Student: The site on the bacterial ribonuclease VapC mixes greasy side chains with acidic and basic ones, across helices and loops. How does a minibinder displace water from such a varied surface?

The target is: MYLLDTNVISETRQANRADGNVRAWLNTIDPAEMYTSAIVMMELERGVLGMERKDGQQGGILRRWLEEVVKPTFKDRILPIDETTAEICARLHIPDKSPENDAWIAATAKQHGLTLATRNIKDFDHSGVKLINPFETV

The 71-residue starting binder is: MSKKSKRKKNGVSIGELMFFLPGALEEADKDPEFEKELDEIFKKMGIKKAKSREEAFEKLKKFIKEYLEEN

Backbone model:
């Protein structure tokens, strides 16, 4: 069971130019195995809002992708932050602070026993979360 | 019938659809290779080729909705 990070979900925007390993990996995934987090959704929303300010036409296309593809695909599998998430996340900042959003994402994955699928293994490798990099695979 | 989620519906996976939906919004009419791939996906789904980018997008969305409801 997987929690998909922002960079993995965003790769689907590349269509036929998407990384071949990511395409192959996603083609093996059962919908019931795919989770994401409220923090990932915030990062996606922030990216769409940013594009809507820069380029209304491209922003509109990204808005449709987020609202009509991403959200329905992950319906009921967008995991919230709660008190348990916060306790786990706090531990990830000791002894050394981590990037805030990454810590919340890792804490969500740890709370639910999910494997975090991400391009940025190095950002998470001391968090104790189970990791896979779909961009690098056999 | 099945007690497990299905990885594919009519030979099409959720992963394939996630890559074709964004492309249908942007690339279906611009890239001949993408257009061929989209036609093959529609053949697998057992539905007629779409007449426009918007029709293609709506057909793919309907298929995803049905697929997720089966799982």
């Amino acid at each position: 069971m997987y929690l998909l990070d922002t960079n993995v979900i965003s790769e689907t925007r590349q269509a036929n130019r998407a990384d071949g390993n990511v395409r192959a990996w996603l083609n093996t995934i059962d919908p019931a195995e795919m989770y994401t987090s409220a923090i990932v959704m915030m990062e996606l929303e922030r990216g769409v809002l940013g594009m809507e300010r820069k380029d209304g036409q491209q922003g509109g296309i990204l808005r449709r992708w987020l609202e009509e593809v991403v959200k329905p695909t992950f319906k009921d599998r967008i995991l919230p932050i709660d008190e348990t998430t916060a306790e786990i996340c706090a531990r990830l900042h000791i002894p050394d602070k981590s990037p805030e959003n990454d810590a919340w994402i890792a804490a969500t994955a740890k709370q639910h026993g999910l494997t975090l699928a991400t391009r940025n293994i190095k950002d998470f490798d001391h968090s104790g979360v189970k990791l896979i990099n779909p961009f690098e695979t056999v | 019938m099945s007690k497990k989620s299905k990885r594919k519906k009519n030979g099409v996976s959720i992963g394939e659809l996630m890559f074709f939906l964004p492309g249908a919004l942007e690339e279906a009419d611009k890239d001949p290779e993408f257009e061929k791939e989209l036609d093959e996906i529609f053949k697998k789904m057992g539905i007629k080729k779409a007449k426009s980018r918007e029709e293609a997008f709506e057909k793919l969305k309907k298929f995803i909705k049905e697929y997720l409801e089966e799982n």

Tutor: It has to match both shape and chemistry. Every structure and outcome here is computed, and none is measured. Each trial mutates the parent, meaning the best binder so far.

Student: What does K61E+I64V do?

Tutor: Both positions lie in binder helix 3, with unknown contacts because the starting design has no reliable placement. Predicted binding is reduced. Reversing a charge and shortening a side chain leaves the pose uncertain, so contacts offer no explanation.

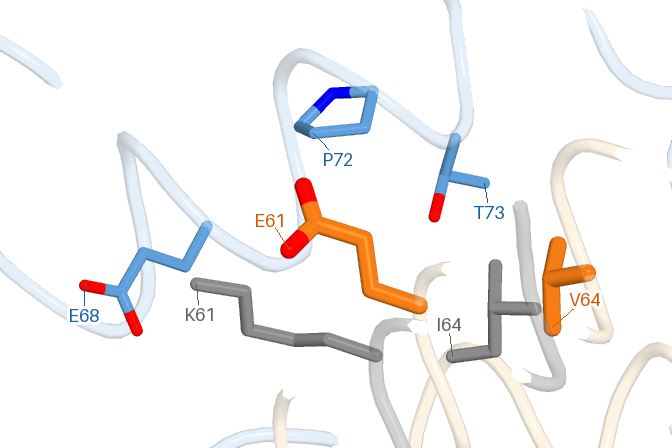
K61E+I64V near target E68, P72 and T73, with old side chains gray, new ones orange and target residues blue. Only one of the repeated predictions is pictured each time, with dashes for its possible hydrogen bonds; the description keeps to bonds found in a majority of the models.

Student: And R7V+K61R, in a loop and helix 3?

Tutor: Again, the old contacts are unknown. Predicted binding is essentially unchanged, and the binder still finds no definite position.

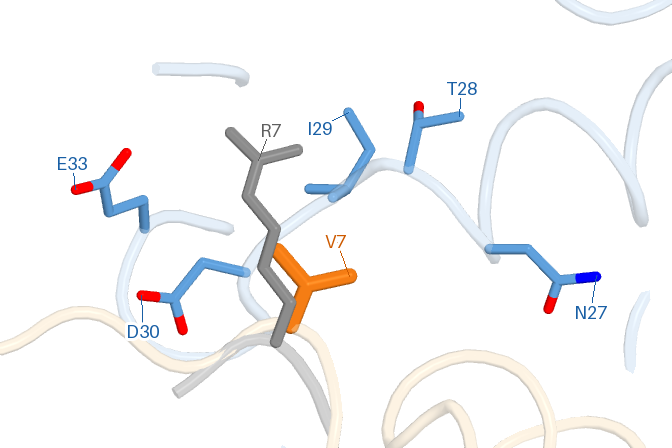
R7V near target N27, T28, I29, D30 and E33.

Student: What about P22E+A24L in helix 1?

Tutor: Neither old residue has an assignable partner. The pair is expected to hurt, for reasons the unsettled pose cannot reveal.

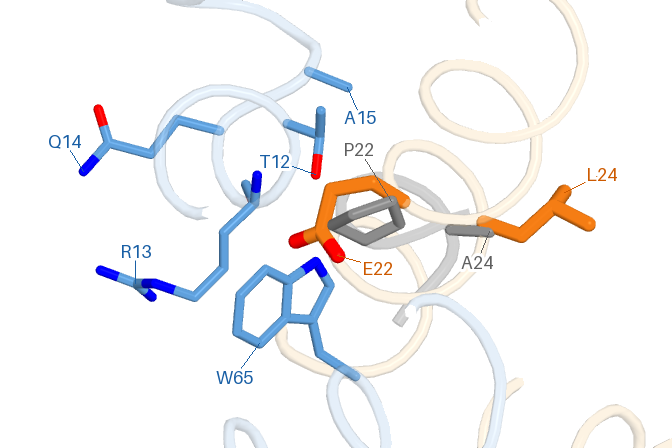
P22E+A24L near target T12, R13, Q14, A15 and W65.

Student: How does E26S+I64L fare?

Tutor: It alters a loop and helix 3, both without known contacts. Predicted binding is greatly improved, making this the parent. A credible pose emerges, with L64 grazing target V69 and T73, and S26 making no lasting contact. Removing a charge or reshaping the helix's packing may help, but neither mutation is tested alone.

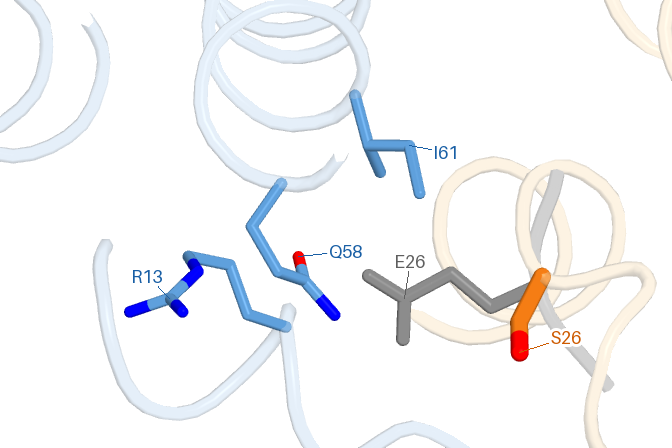
E26S near target R13, Q58 and I61.

Student: What happens with M18W?

Tutor: M18, in helix 1, rests against target T12, M34, T73 and F74. Tryptophan is expected to hurt. It keeps those partners, reaches target L4 and I9, and hydrogen bonds to T73, but the rigid ring may fit less comfortably than flexible methionine. Extra contacts need not mean a better fit.

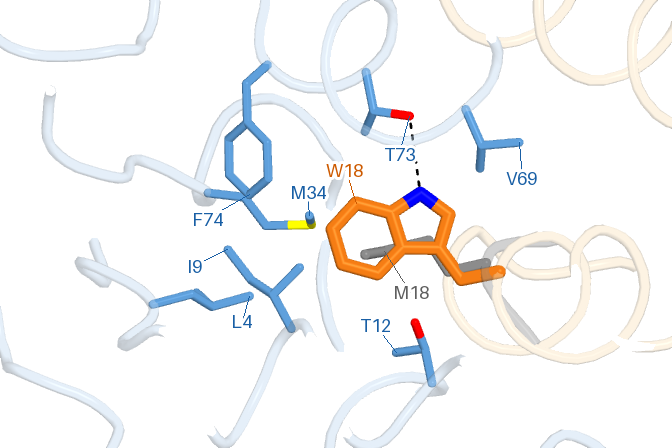
M18W among target L4, I9, T12, M34, T73 and F74.

Student: And M18N+N71Y?

Tutor: Besides that methionine, this replaces terminal N71, which brushes target D30 and P31. Predicted binding is reduced. N18 touches target T12 and hydrogen bonds to T73, Y71 lies against target P31 and A32, and binder I14 loses T73. A polar amide may suit the greasy patch poorly, though the tyrosine could also contribute.

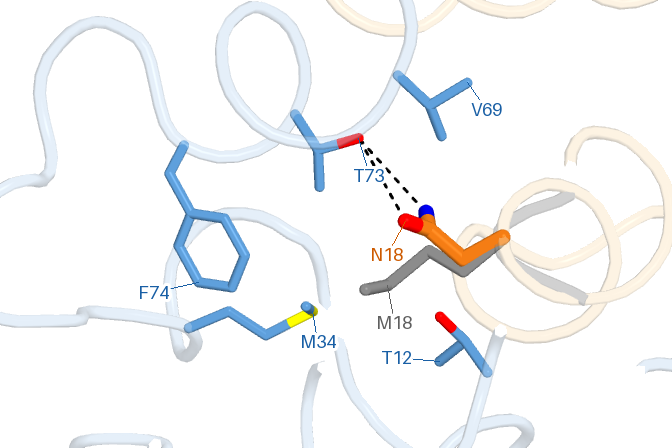
M18N among target T12, M34, V69, T73 and F74.

Student: What does P22A do?

Tutor: P22, in helix 1, contacts target R13 and W65. Alanine improves predicted binding and is carried forward. It keeps only R13, while binder M18 loses target M34 and F74, and binder F19 loses target V22. Since contacts shrink, the benefit may lie in the backbone: alanine supplies the helical hydrogen bond donor that proline lacks.

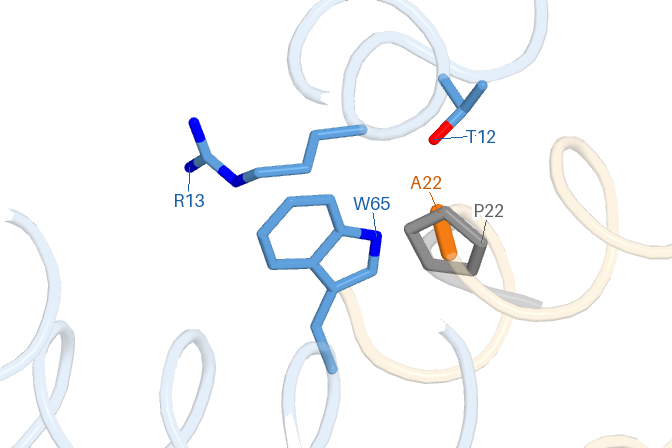
P22A near target T12, R13 and W65.

Student: How about S26N+M45I?

Tutor: Neither loop residue S26 nor M45 in helix 2 consistently touches the target. Predicted binding is about the same, so the parent stays. The replacements also remain off the interface, although binder L68 now meets target P31.

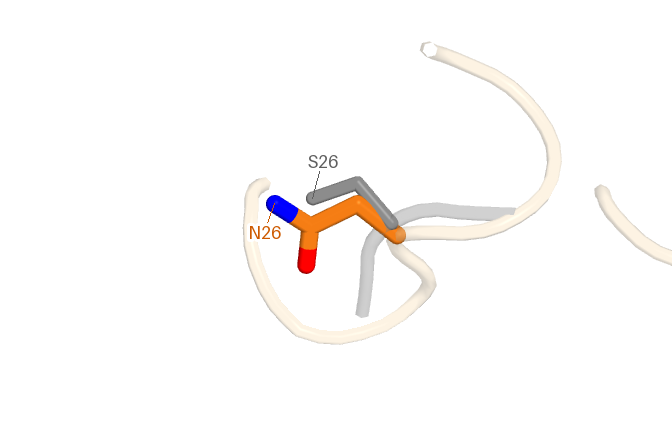
S26N, with no target residue close enough to draw.

Student: And G46K+F57Y?

Tutor: Loop residue G46 has no regular partner, while F57 in helix 3 lies against target R64, E68 and V69. The pair leaves predicted binding roughly unchanged. K46 stays unengaged, Y57 keeps those contacts and hydrogen bonds to E68, and binder E58 no longer sits close to that acid. The new bond may merely replace one with water.

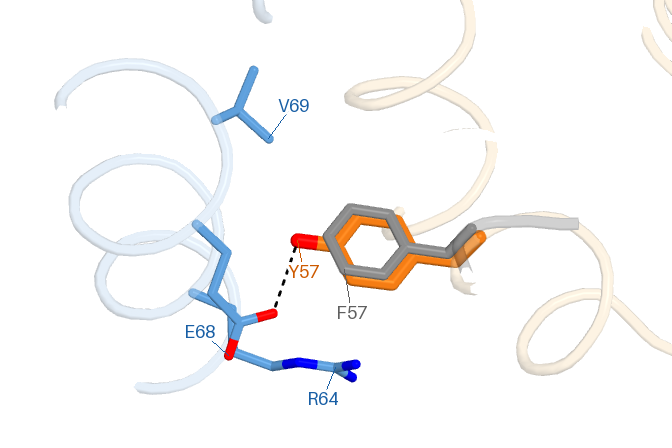
F57Y beside target R64, E68 and V69.

Student: What comes of S26N+I41L?

Tutor: Like S26, I41 in helix 2 lacks a persistent target contact. Predicted binding is improved, and this becomes the parent. Neither new residue engages the target. Binder L68 gains target P31, but it also does so with S26N+M45I, without benefit. L41 may adjust the binder's internal packing, though its effect is not isolated.

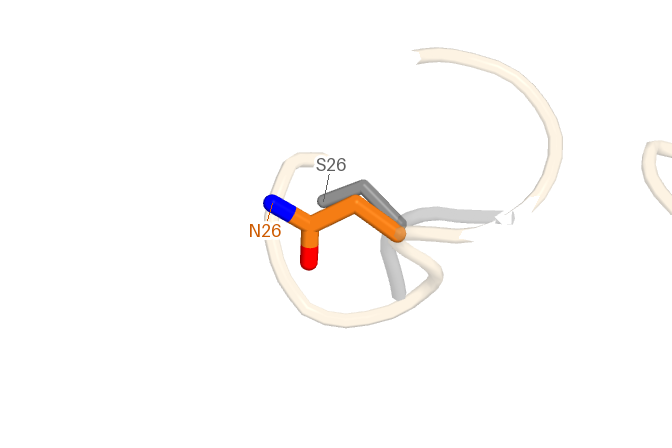
S26N, with no target residue within drawing range.

Student: Does N71R matter?

Tutor: N71 only skims target D30. With arginine, predicted binding is effectively unchanged. R71 skims target A32 instead, suggesting that this terminal side chain contributes little.

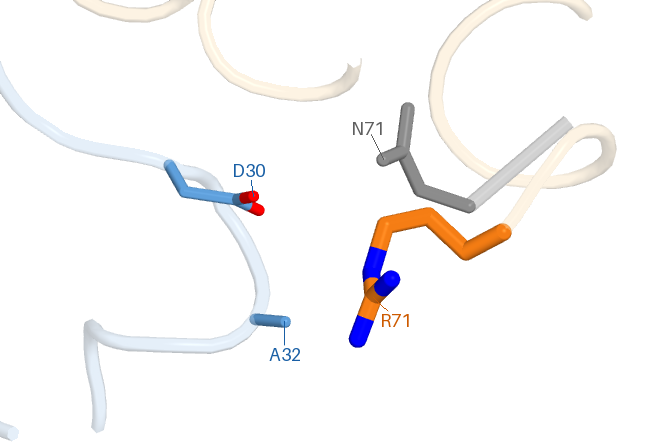
N71R near target D30 and A32.

Student: What about I14L+L21I in helix 1?

Tutor: I14 nestles against target P31, M34 and T73, and L21 against target V69. Predicted binding is sharply reduced. The same partners remain, and binder E16 even gains a backbone hydrogen bond with target N27, so the contacts don't explain it. These isomers differ in branching, which may matter for close packing at either position.

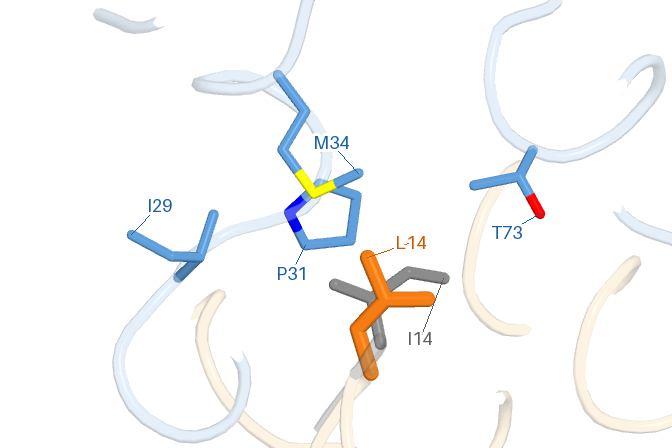
I14L among target I29, P31, M34 and T73.

Student: And S13E+F63K?

Tutor: Loop residue S13 touches and hydrogen bonds to target N27, while F63 in helix 3 has no stable target partner. Together the mutations are expected to hurt. E13 still touches N27 but loses the bond, binder E16 gains a backbone bond there, and binder I14 loses target M34. Either losing the hydroxyl or disturbing the fold with lysine could be responsible.

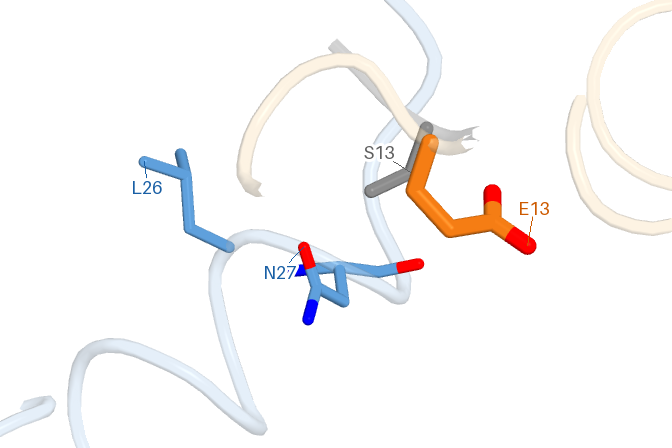
S13E beside target L26 and N27.

Student: How does K8Y+L25D turn out?

Tutor: Loop residue K8 grazes target N27, and L25 in helix 1 leans on target R64 and W65. Predicted binding is reduced. Y8 hydrogen bonds to N27's backbone, while D25 forms a salt bridge with R64 but loses W65. Binder K6 gains a backbone bond with target D30, and binder R7 shifts its packing from D30 to T28. The salt bridge may not repay the lost nonpolar contact.

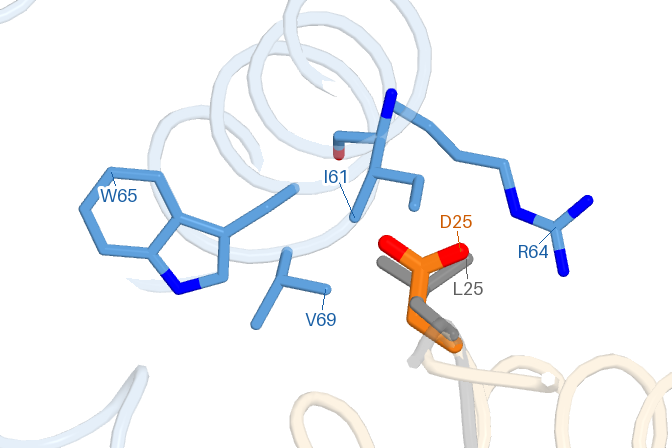
L25D near target I61, R64, W65 and V69.

Student: What does R7Y do?

Tutor: From its loop, R7 hydrogen bonds to the backbone of target T28, lies against D30 and forms a salt bridge with E33. Tyrosine reduces predicted binding. Only the D30 contact survives, suggesting that this acidic patch favors arginine's charge and hydrogen bonding.

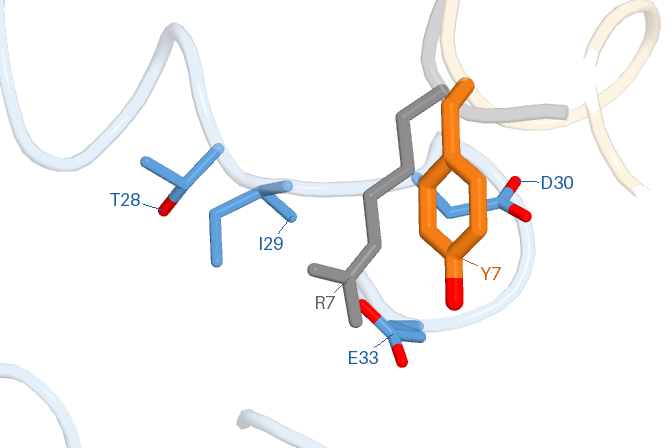
R7Y near target T28, I29, D30 and E33.

Student: And E35K?

Tutor: E35, in helix 2, makes no sustained contact with the target. The mutation is expected to hurt badly. The binder no longer has a dependable pose. Reversing the charge may disturb its fold or its overall electrostatics, but no direct contact accounts for this.

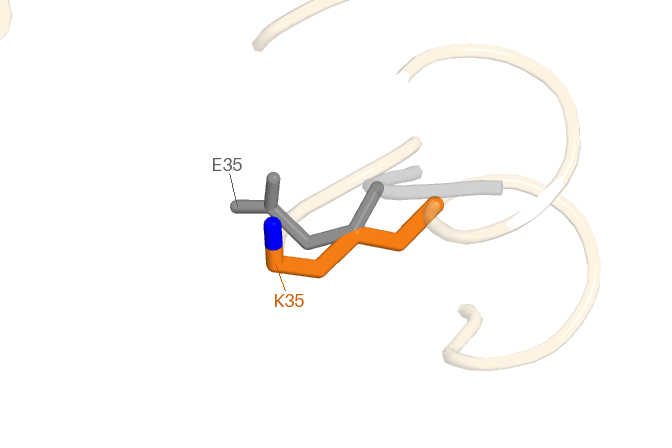
E35K laid onto the parent's pose, with no target residue close enough to draw.

Student: What about K8Y alone?

Tutor: K8 lightly touches target N27. Predicted binding is about unchanged. Y8 again bonds to N27's backbone, and binder R7 again shifts from target D30 to T28. This points to L25D as the likely liability in the earlier pair.

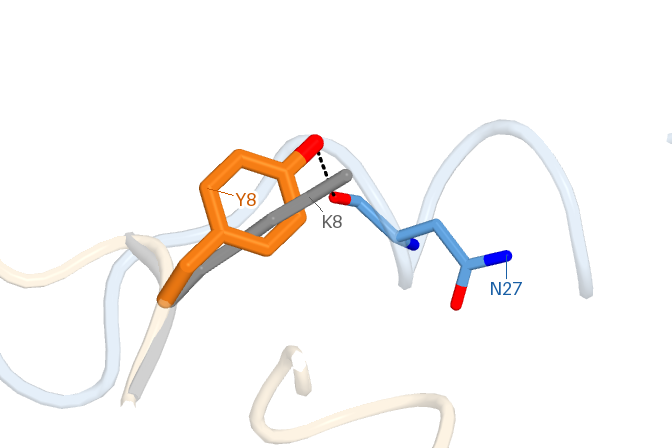
K8Y beside target N27.

Student: Which design comes out best overall?

Tutor: The one carrying P22A+E26N+I41L+I64L relative to the start. Its predicted binding is greatly improved, and its interface is modelled with confidence.

Its sequence is: MSKKSKRKKNGVSIGELMFFLAGALNEADKDPEFEKELDELFKKMGIKKAKSREEAFEKLKKFLKEYLEEN

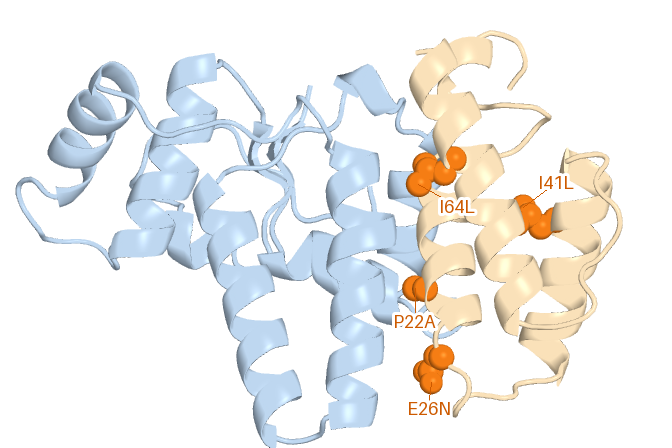
The final complex, with the target pale blue, the binder pale orange and side chains that differ from the start as orange spheres.

Student: So what does this target want from a binder?

Tutor: The predictions favor a nonpolar face on helix 1. That means isoleucine at 14 against target P31, M34 and T73, methionine at 18 against T12 and T73, and alanine at 22 against R13. Leucines at 21 and 25 cover target V69, R64 and W65. Binder F19, never varied, spans target T12, A15, A18, R23 and L26.

Around that face, they favor complementary polar groups, with binder R7 at target E33 and binder S13 at target N27. The model also pairs binder D29 with target R17, binder E54 and E58 with target R64, and binder K61 with target E68, beside an aromatic ring at binder position 57.

They disfavor tryptophan at 18, tyrosine at 7, the paired branching swap at 14 and 21, and probably aspartate at 25. Positions with little or no target contact matter too, so the predictions favor keeping L41 and L64 with N26, and avoiding lysine at 35.